Side-chain substitutions in a nanobody against a Hymenobacter STAS/SEC14 domain protein

This site poses a problem of mixed chemistry. On a largely helical face of a STAS/SEC14 domain-containing protein from Hymenobacter, glutamates and glutamines lie among leucines and valines, so a binder must cover nonpolar surface without stranding polar groups. All structures and outcomes here reflect a computational view of the interface, not laboratory measurements.

Target sequence: MPASPAESLAITYEAEEEVLVGRWRRNHSDPDLPEVFELLVEAALKAGHCRFWLLDLRERTWHPPTFQKWFDNLLSQQVVQVLGRPVFLACVATEQNRADIESIATQVRLRQQAQEEFYPYFFNNEGAARDWLLYHRQQEKA

Starting nanobody: QVQLVESGGGLVQAEGSLRLSCLVSGDSFSNGFLGWYRQAPGKQREFVARIFGEDSRSYADSVRGRFTISKDNSKKTLYLQMGSLQPEDTAVYYCRLLSGDIYWGQGTQVTVSS

The predicted pose of the binder on its target:
């Protein structure tokens, strides 16, 4: 049996809302984020190139520099090249980590807006994250 | 238009080595997510190794330390160097590319005898 990110990360496509959902189930094992993005991209392709992602990070604690490096590097470029642009990424995080993560997400978002590629936003509850994704999906229908 | 062709499989004794190659046609090699998977008789296809850019490689726990994934961008070729092979490594090995779609090669058989 392979030990894999799948044991610590559950991925579901919600067809009615057209949202790809990734949820971490453990707090004590750091998956390689490139592995995470590959699994999410594979699922998004199977779901018809889904560009609206909900990531539930509440059971994870990430160091801010590591998090920013992953969004700023080649992986975000590969994701949009594979799926199309932009990719909307709503992250649900705990209140303890949100301030640090939100500051980094704001800087990433500003750079991604200049490139129109990858939009990470952080939320402290899932409802707000889903409303944000719905808003952007509705804007693309215009 | 995108084709993946694996080669390098064969019969090898336990503790032996093989090097698999996957030639990718088309313009998708540099932009995609590349990896190796395998399927043993009667089992589901399972992840073996993946490579991201030039500096990130990941492996299934069952092959970590024994297998090395690499690529040559100029030759558009993905490699899997397999060492310390065991009978449980016997499988059809597949190259996979995620790039606008999911592409699989036709596979190459690796058989490890005791």
């Amino acid at each position: 049996m392979p030990a894999s990110p799948a044991e610590s990360l559950a991925i579901t496509y919600e067809a009615e809302e057209e949202v790809l959902v990734g949820r971490w189930r453990r707090n004590h094992s750091d998956p390689d984020l490139p592995e995470v993005f590959e699994l999410l991209v594979e699922a998004a392709l199977k779901a018809g190139h889904c560009r609206f992602w909900l990531l539930d990070l509440r059971e994870r604690t990430w160091h801010p520099p590591t998090f920013q490096k992953w969004f700023d590097n080649l992986l975000s470029q590969q994701v949009v090249q594979v799926l199309g642009r932009p990719v909307f990424l709503a992250c649900v995080a705990t209140e303890q980590n949100r301030a640090d993560i939100e500051s980094i997400a704001t800087q990433v978002r500003l750079r991604q807006q200049a490139q129109e590629e990858f939009y990470p936003y952080f939320f402290n509850n899932e409802g707000a994250a889903r409303d944000w994704l719905l808003y952007h999906r509705q804007q693309e229908k215009a | 238009q995108v084709q993946l062709v694996e080669s390098g499989g064969g019969l090898v004794q336990a503790e032996g080595s093989l090097r698999l190659s996957c030639l990718v046609s088309g313009d998708s090699f540099s932009n995609g997510f590349l990896g190796w998977y395998r399927q043993a008789p009667g089992k589901q296809r399972e992840f073996v190794a993946r490579i991201f850019g030039e500096d990130s490689r990941s492996y299934a726990d069952s092959v970590r330390g024994r297998f090395t994934i690499s690529k040559d961008n100029s030759k558009k070729t993905l490699y899997l160097q397999m060492g310390s092979l065991q009978p449980e490594d016997t499988a059809v090995y597949y190259c996979r590319l995620l790039s606008g779609d999911i592409y699989w090669g036709q596979g190459t058989q690796v058989t490890v005898s005791s």

Numbering is sequential along each chain and follows no antibody scheme. Substituted residues belong to the binder, and the residues they contact belong to the target. Each mutant is made from and compared with the template, the best design so far.

(1) R96S replaces a CDR3 arginine that forms salt bridges with target E38 and E42. With serine in place, the binder is predicted to underperform the template by a wide margin. No reliable complex emerges, probably because a short, neutral side chain can neither reach these carboxylates nor offset their charge. R96 stays.

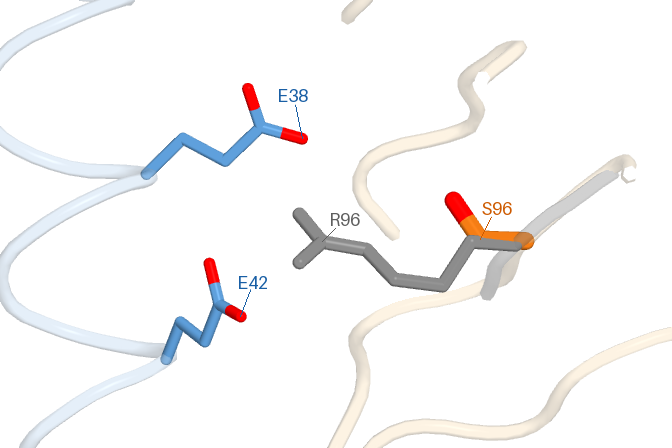
R96S overlaid on the template pose near target E38 and E42, with the old side chain gray, the new one orange and target residues blue. Only one of the repeated predictions is pictured each time, with dashes for its possible hydrogen bonds; some don't hold up in repeat predictions, and the text doesn't count them.

(2) N31F changes a CDR1 residue resting against target Q81, and F52L a CDR2 residue against P34 and L75. This mutant is predicted to bind more tightly than the template. F31 adds contact with V82 and a backbone hydrogen bond to Q78, while L52 meets P34, E35 and E38. Better coverage of nonpolar V82 may help, although the substitutions are not tested separately. Both enter the template.

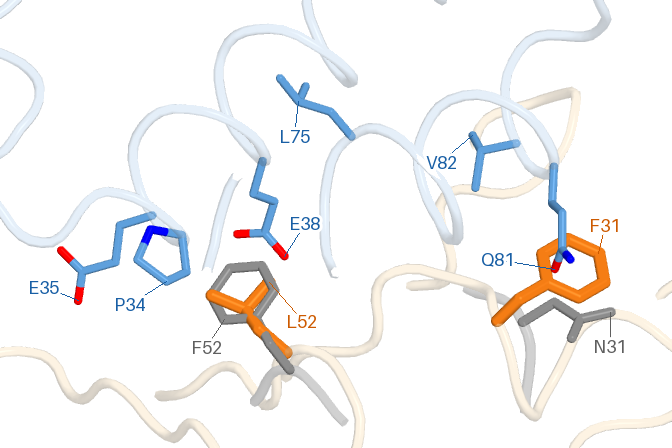
N31F and F52L with target P34, E35, E38, L75, Q81 and V82.

(3) F33S, G53L and L98R affect all three CDRs. F33 lies against target E38, V41, Q78 and V82, G53 grazes Q78, and L98 covers V41, E42 and L45. Owing to these substitutions, the modelled complex weakens sharply and has no dependable arrangement. Removing the ring and putting a charge beside V41 and L45 are both plausible causes. The template is retained.

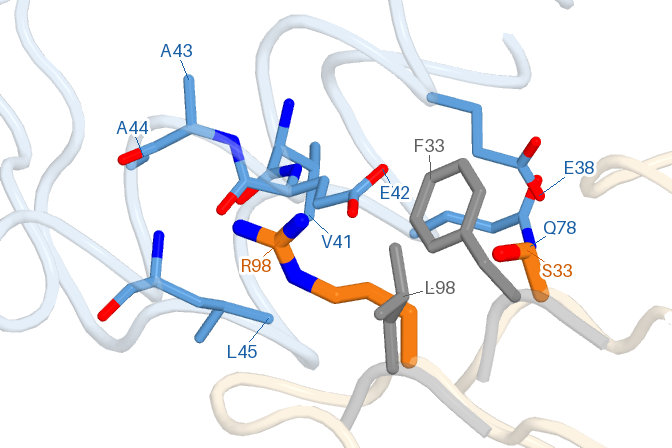
F33S and L98R overlaid on the template pose near target E38, V41, E42, L45 and Q78.

(4) F31W and F33Y enlarge the CDR1 rings that together cover target E38, V41, Q78, Q81 and V82, while S56N alters a CDR2 residue at the edge of W70. This form is predicted to grip the target far less tightly. Its position is uncertain, so crowding by the larger rings is only a possible explanation. None is kept.

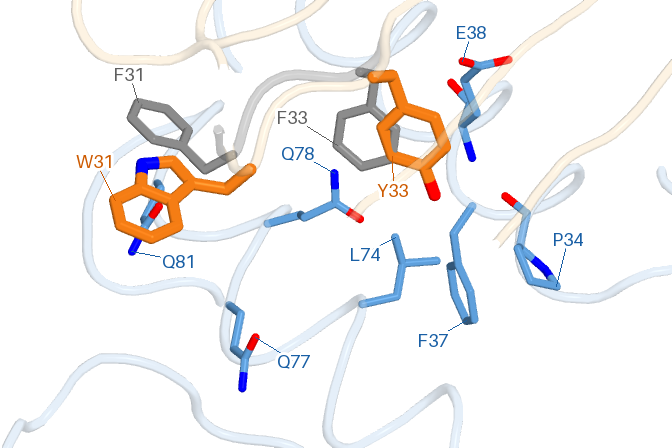
F31W and F33Y overlaid on the template pose near target F37, E38, Q78 and Q81.

(5) R50K changes the CDR2 arginine that pairs with target E35 and E38, and L52F restores the original ring beside P34, E35 and E38. The predicted result for binding is a loss relative to the template. K50 keeps the salt bridge to E38 but loses that to E35, and F52 touches the same residues as leucine. Lysine may engage the acidic patch less well than arginine's broad guanidinium group, though F52 could also contribute. Both are dropped.

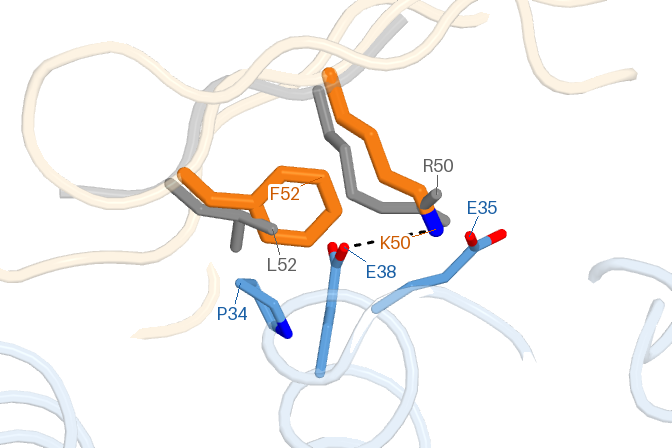
R50K and L52F with target P34, E35 and E38.

(6) F31Y adds a hydroxyl to the ring against target Q81 and V82, and I102Y replaces a CDR3 residue against L45 and K46. With these tyrosines in place, the binder is expected to fall far short of the template. No trustworthy binding mode is found, leaving open which position tolerates tyrosine poorly. The template stands.

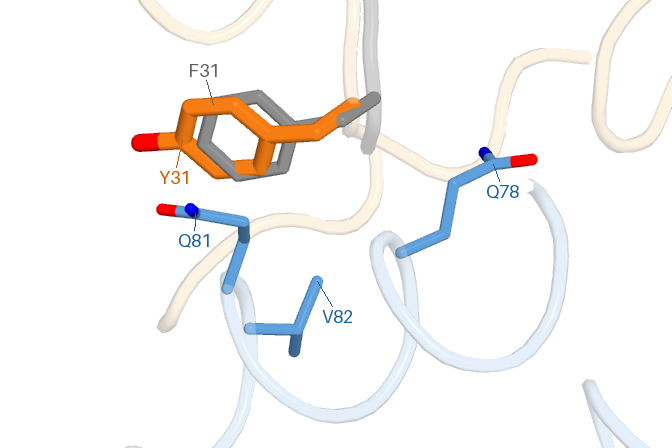
F31Y with target Q78, Q81 and V82.

(7) F33L removes the ring that meets target E38, V41, Q78 and V82, and R50S removes the charge paired with E35 and E38. This mutant is predicted to bind much less tightly and cannot be placed with confidence. Lost packing, lost charge pairing or both could be responsible. Neither is adopted.

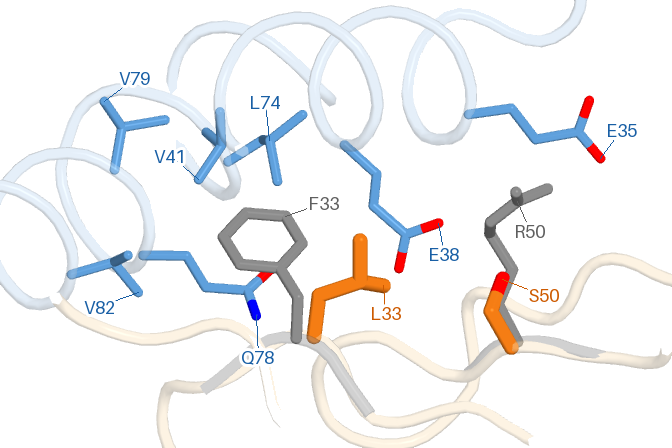
F33L and R50S overlaid on the template pose near target E35, E38, V41, Q78 and V82.

(8) F33N puts a small amide in place of the ring against target V41 and V82, and I102Y again changes the residue beside L45 and K46. Owing to this pair, the computed complex weakens greatly, with no settled geometry. Asparagine would cover the valines poorly, but I102Y also appears in mutant 6 and may itself be harmful. The template is unchanged.

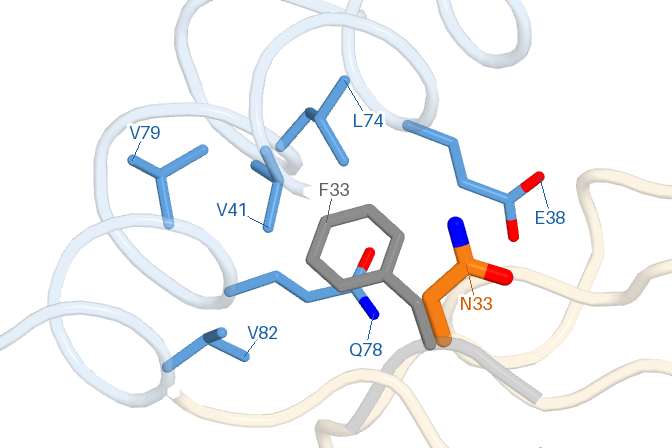
F33N overlaid on the template pose near target E38, V41, Q78 and V82.

(9) L98I alone alters the branching of the CDR3 side chain over target V41, E42 and L45. The isoleucine form is predicted to grip less tightly. I98 contacts E38 and L45 but leaves V41 and E42. Binder G100 loses its backbone hydrogen bond to V82, and binder I102 shifts from L45 to E42. Branching close to the backbone appears to disturb the loop's fit, which a new hydrogen bond from binder S58 to target D32 does not offset. L98 stays.

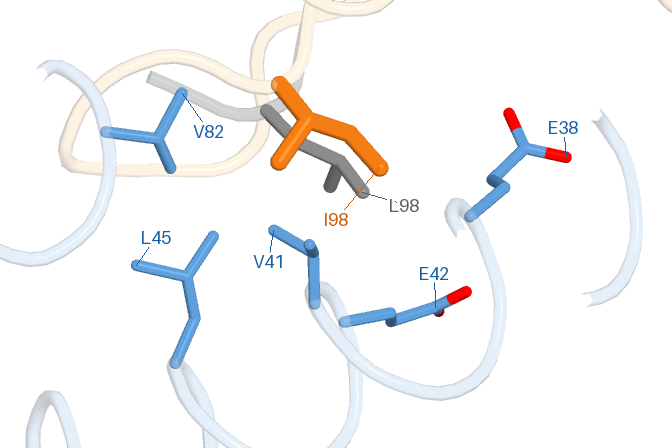
L98I with target E38, V41, E42, L45 and V82.

(10) G32A, F33Y and L34I change consecutive CDR1 residues. The G32 backbone hydrogen-bonds to target Q78, F33 spans E38, V41, Q78 and V82, and L34 only brushes E38. The predicted result is a large loss in binding, without a reliable complex. The added methyl or hydroxyl may crowd the loop, but no single substitution can be blamed. All are discarded.

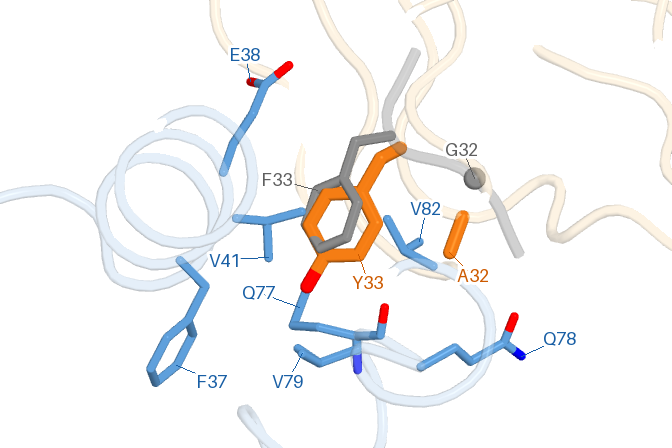
G32A and F33Y with target F37, E38, V41, Q78 and V82.

(11) G53V and D55G change CDR2, where G53 grazes target Q78 and D55 has no persistent partner. G100R changes the CDR3 glycine whose backbone hydrogen-bonds to H49 and V82. With these in place, the binder is predicted to outperform the template. V53 now rests against Q78, G55 remains free of steady contact, and R100 keeps only the H49 bond. Added packing may help, as may a more positive charge facing an acidic site, but the contributions are unresolved. All three enter the template.

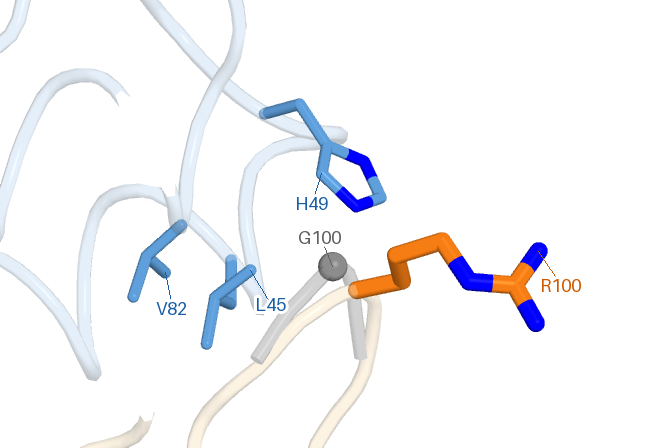
G100R with target L45, H49 and V82.

(12) R50Y replaces the arginine that now lies along target P34, E35 and E38 and forms a salt bridge with E38. D101F changes a CDR3 residue on the fringe of L45 and H49. This mutant is expected to bind far less tightly, and no dependable complex is obtained. Loss of the positive charge is a likely factor, although F101 is not tested alone. Neither is kept.

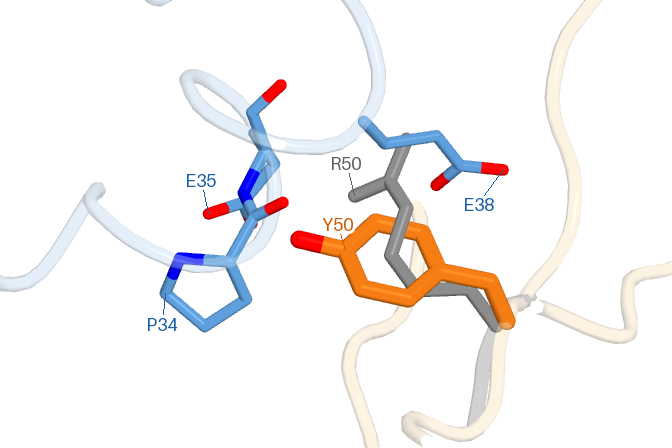
R50Y overlaid on the template pose near target P34, E35 and E38.

(13) L98H replaces the leucine against target E42 and L45. Owing to this substitution alone, the modelled complex weakens severely and loses a defined arrangement. A rigid, polar imidazole probably suits the surface around L45 less well than an aliphatic chain. L98 is retained.

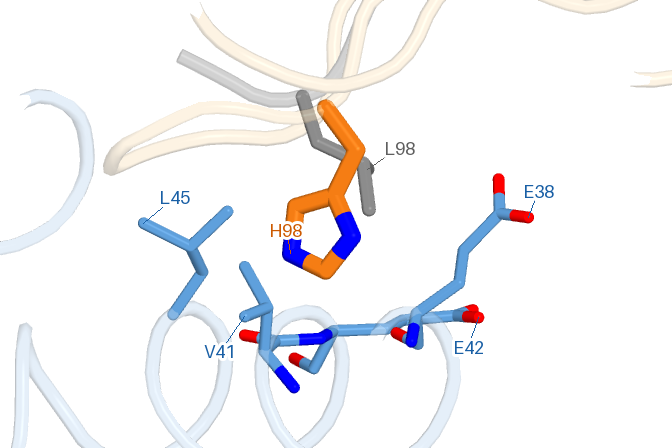
L98H overlaid on the template pose near target E38, V41, E42 and L45.

(14) F31L shrinks the residue against target Q81 and V82, V53Y enlarges the one against Q78, and D101G removes a side chain that skims L45 and H49. This form is predicted to grip about as tightly as the template. L31 gives up V82 but keeps Q81 and the backbone bond to Q78, Y53 adds L74, and G101 stays marginal. The changes may offset one another or each matter little. The template stands.

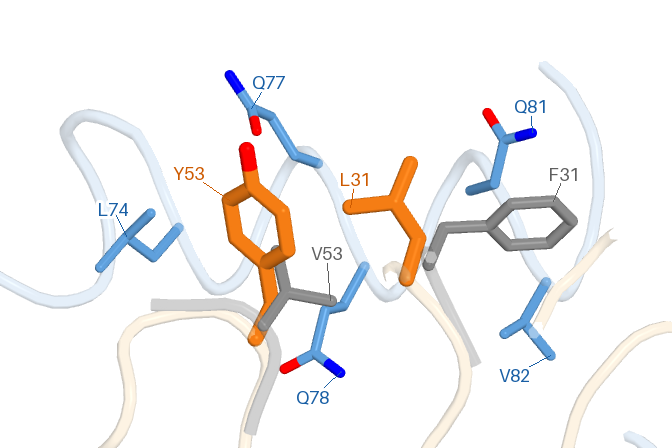
F31L and V53Y with target L74, Q78, Q81 and V82.

(15) E54N neutralizes a CDR2 residue in slight contact with target W70. The predicted result for binding is a gain over the template. N54 lies against L74, binder L52 reaches L75, and binder V53 adds contact with L74 and a backbone hydrogen bond to Q78. Removing a carboxylate plausibly lets the loop settle against these leucines. N54 enters the template.

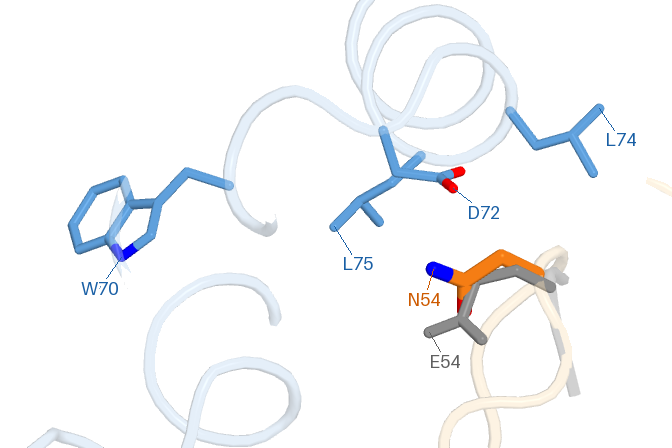
E54N with target W70, D72, L74 and L75.

(16) R57T changes a CDR2 residue at the margin of target P34, and S99A a CDR3 residue loosely adjoining L45, H49 and V82. With both in place, the binder is predicted to roughly match the template. T57 still only skirts P34, and A99 skirts L45 and V82, suggesting that neither position contributes much. Neither is carried forward.

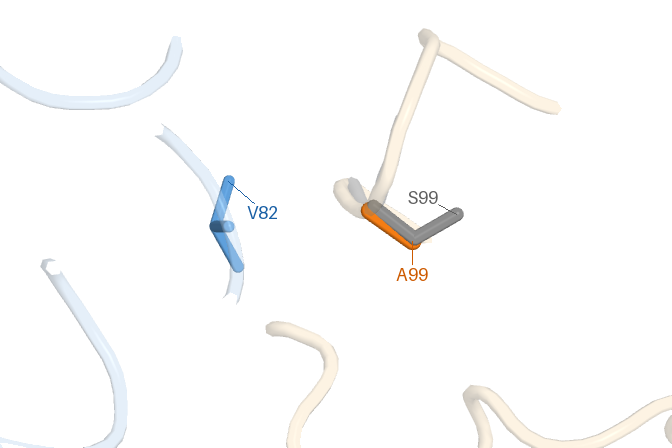
S99A with target V82.

(17) F31L again shrinks the residue against target Q81 and V82, and L98M changes the leucine against E42 and L45. This mutant is predicted to bind more tightly than the template. L31 keeps Q81 and the Q78 bond but loses V82, while M98 reaches V41 as well as E42 and L45. Elsewhere in the binder, R100 hydrogen-bonds to the V82 backbone, V53 gains L75, I102 trades K46 for E42, and N54 leaves L74. Flexible, unbranched methionine may fit here better than leucine, isoleucine or histidine, although its effect is not separated from F31L. Both are adopted.

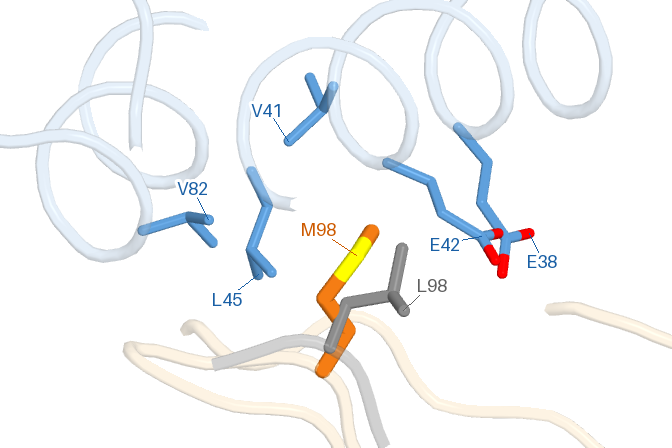
L98M with target E38, V41, E42, L45 and V82.

Mutant 17 is the best design overall. It carries N31L, F52L, G53V, E54N, D55G, L98M and G100R, has a confidently modelled interface, and is predicted to bind far better than the starting nanobody.

Final sequence: QVQLVESGGGLVQAEGSLRLSCLVSGDSFSLGFLGWYRQAPGKQREFVARILVNGSRSYADSVRGRFTISKDNSKKTLYLQMGSLQPEDTAVYYCRLMSRDIYWGQGTQVTVSS

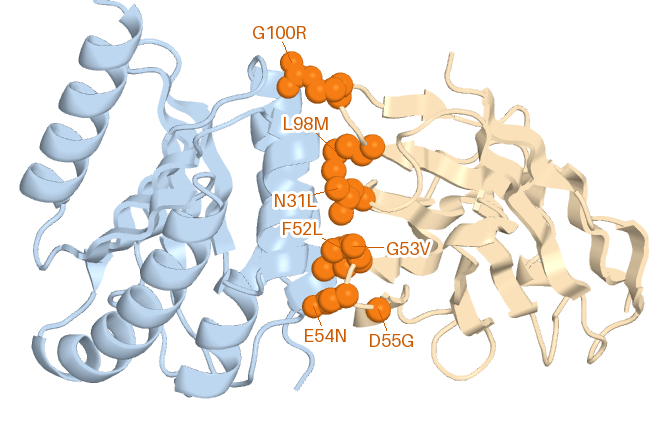
The final complex, with the target pale blue, the binder pale orange and side chains that differ from the start shown as orange spheres.

Against this target, the predictions favor positive charge at the glutamates and well-fitted nonpolar side chains around them. Binder R96 pairs with target E38 and E42, and binder R50 with E38. Binder F33 covers target F37, V41 and V82, while position 98 suits a flexible nonpolar chain over V41 and L45, with binder I102 alongside. Target Q78 takes backbone hydrogen bonds from binder L31, G32 and V53, and binder R100 bonds to target H49 and the backbone of V82 and L83. Near target L74 and L75, the favored binder has aliphatic residues at 52 and 53 and neutral asparagine at 54.

The clearest changes to avoid are serine at binder position 96, isoleucine or histidine at 98, and a return to glutamate at 54, since each comparison involves a single substitution. Every mutant that replaces F33, R50 or I102 also fares worse in the predictions, but always with other substitutions present, so the case for preserving those residues is less direct.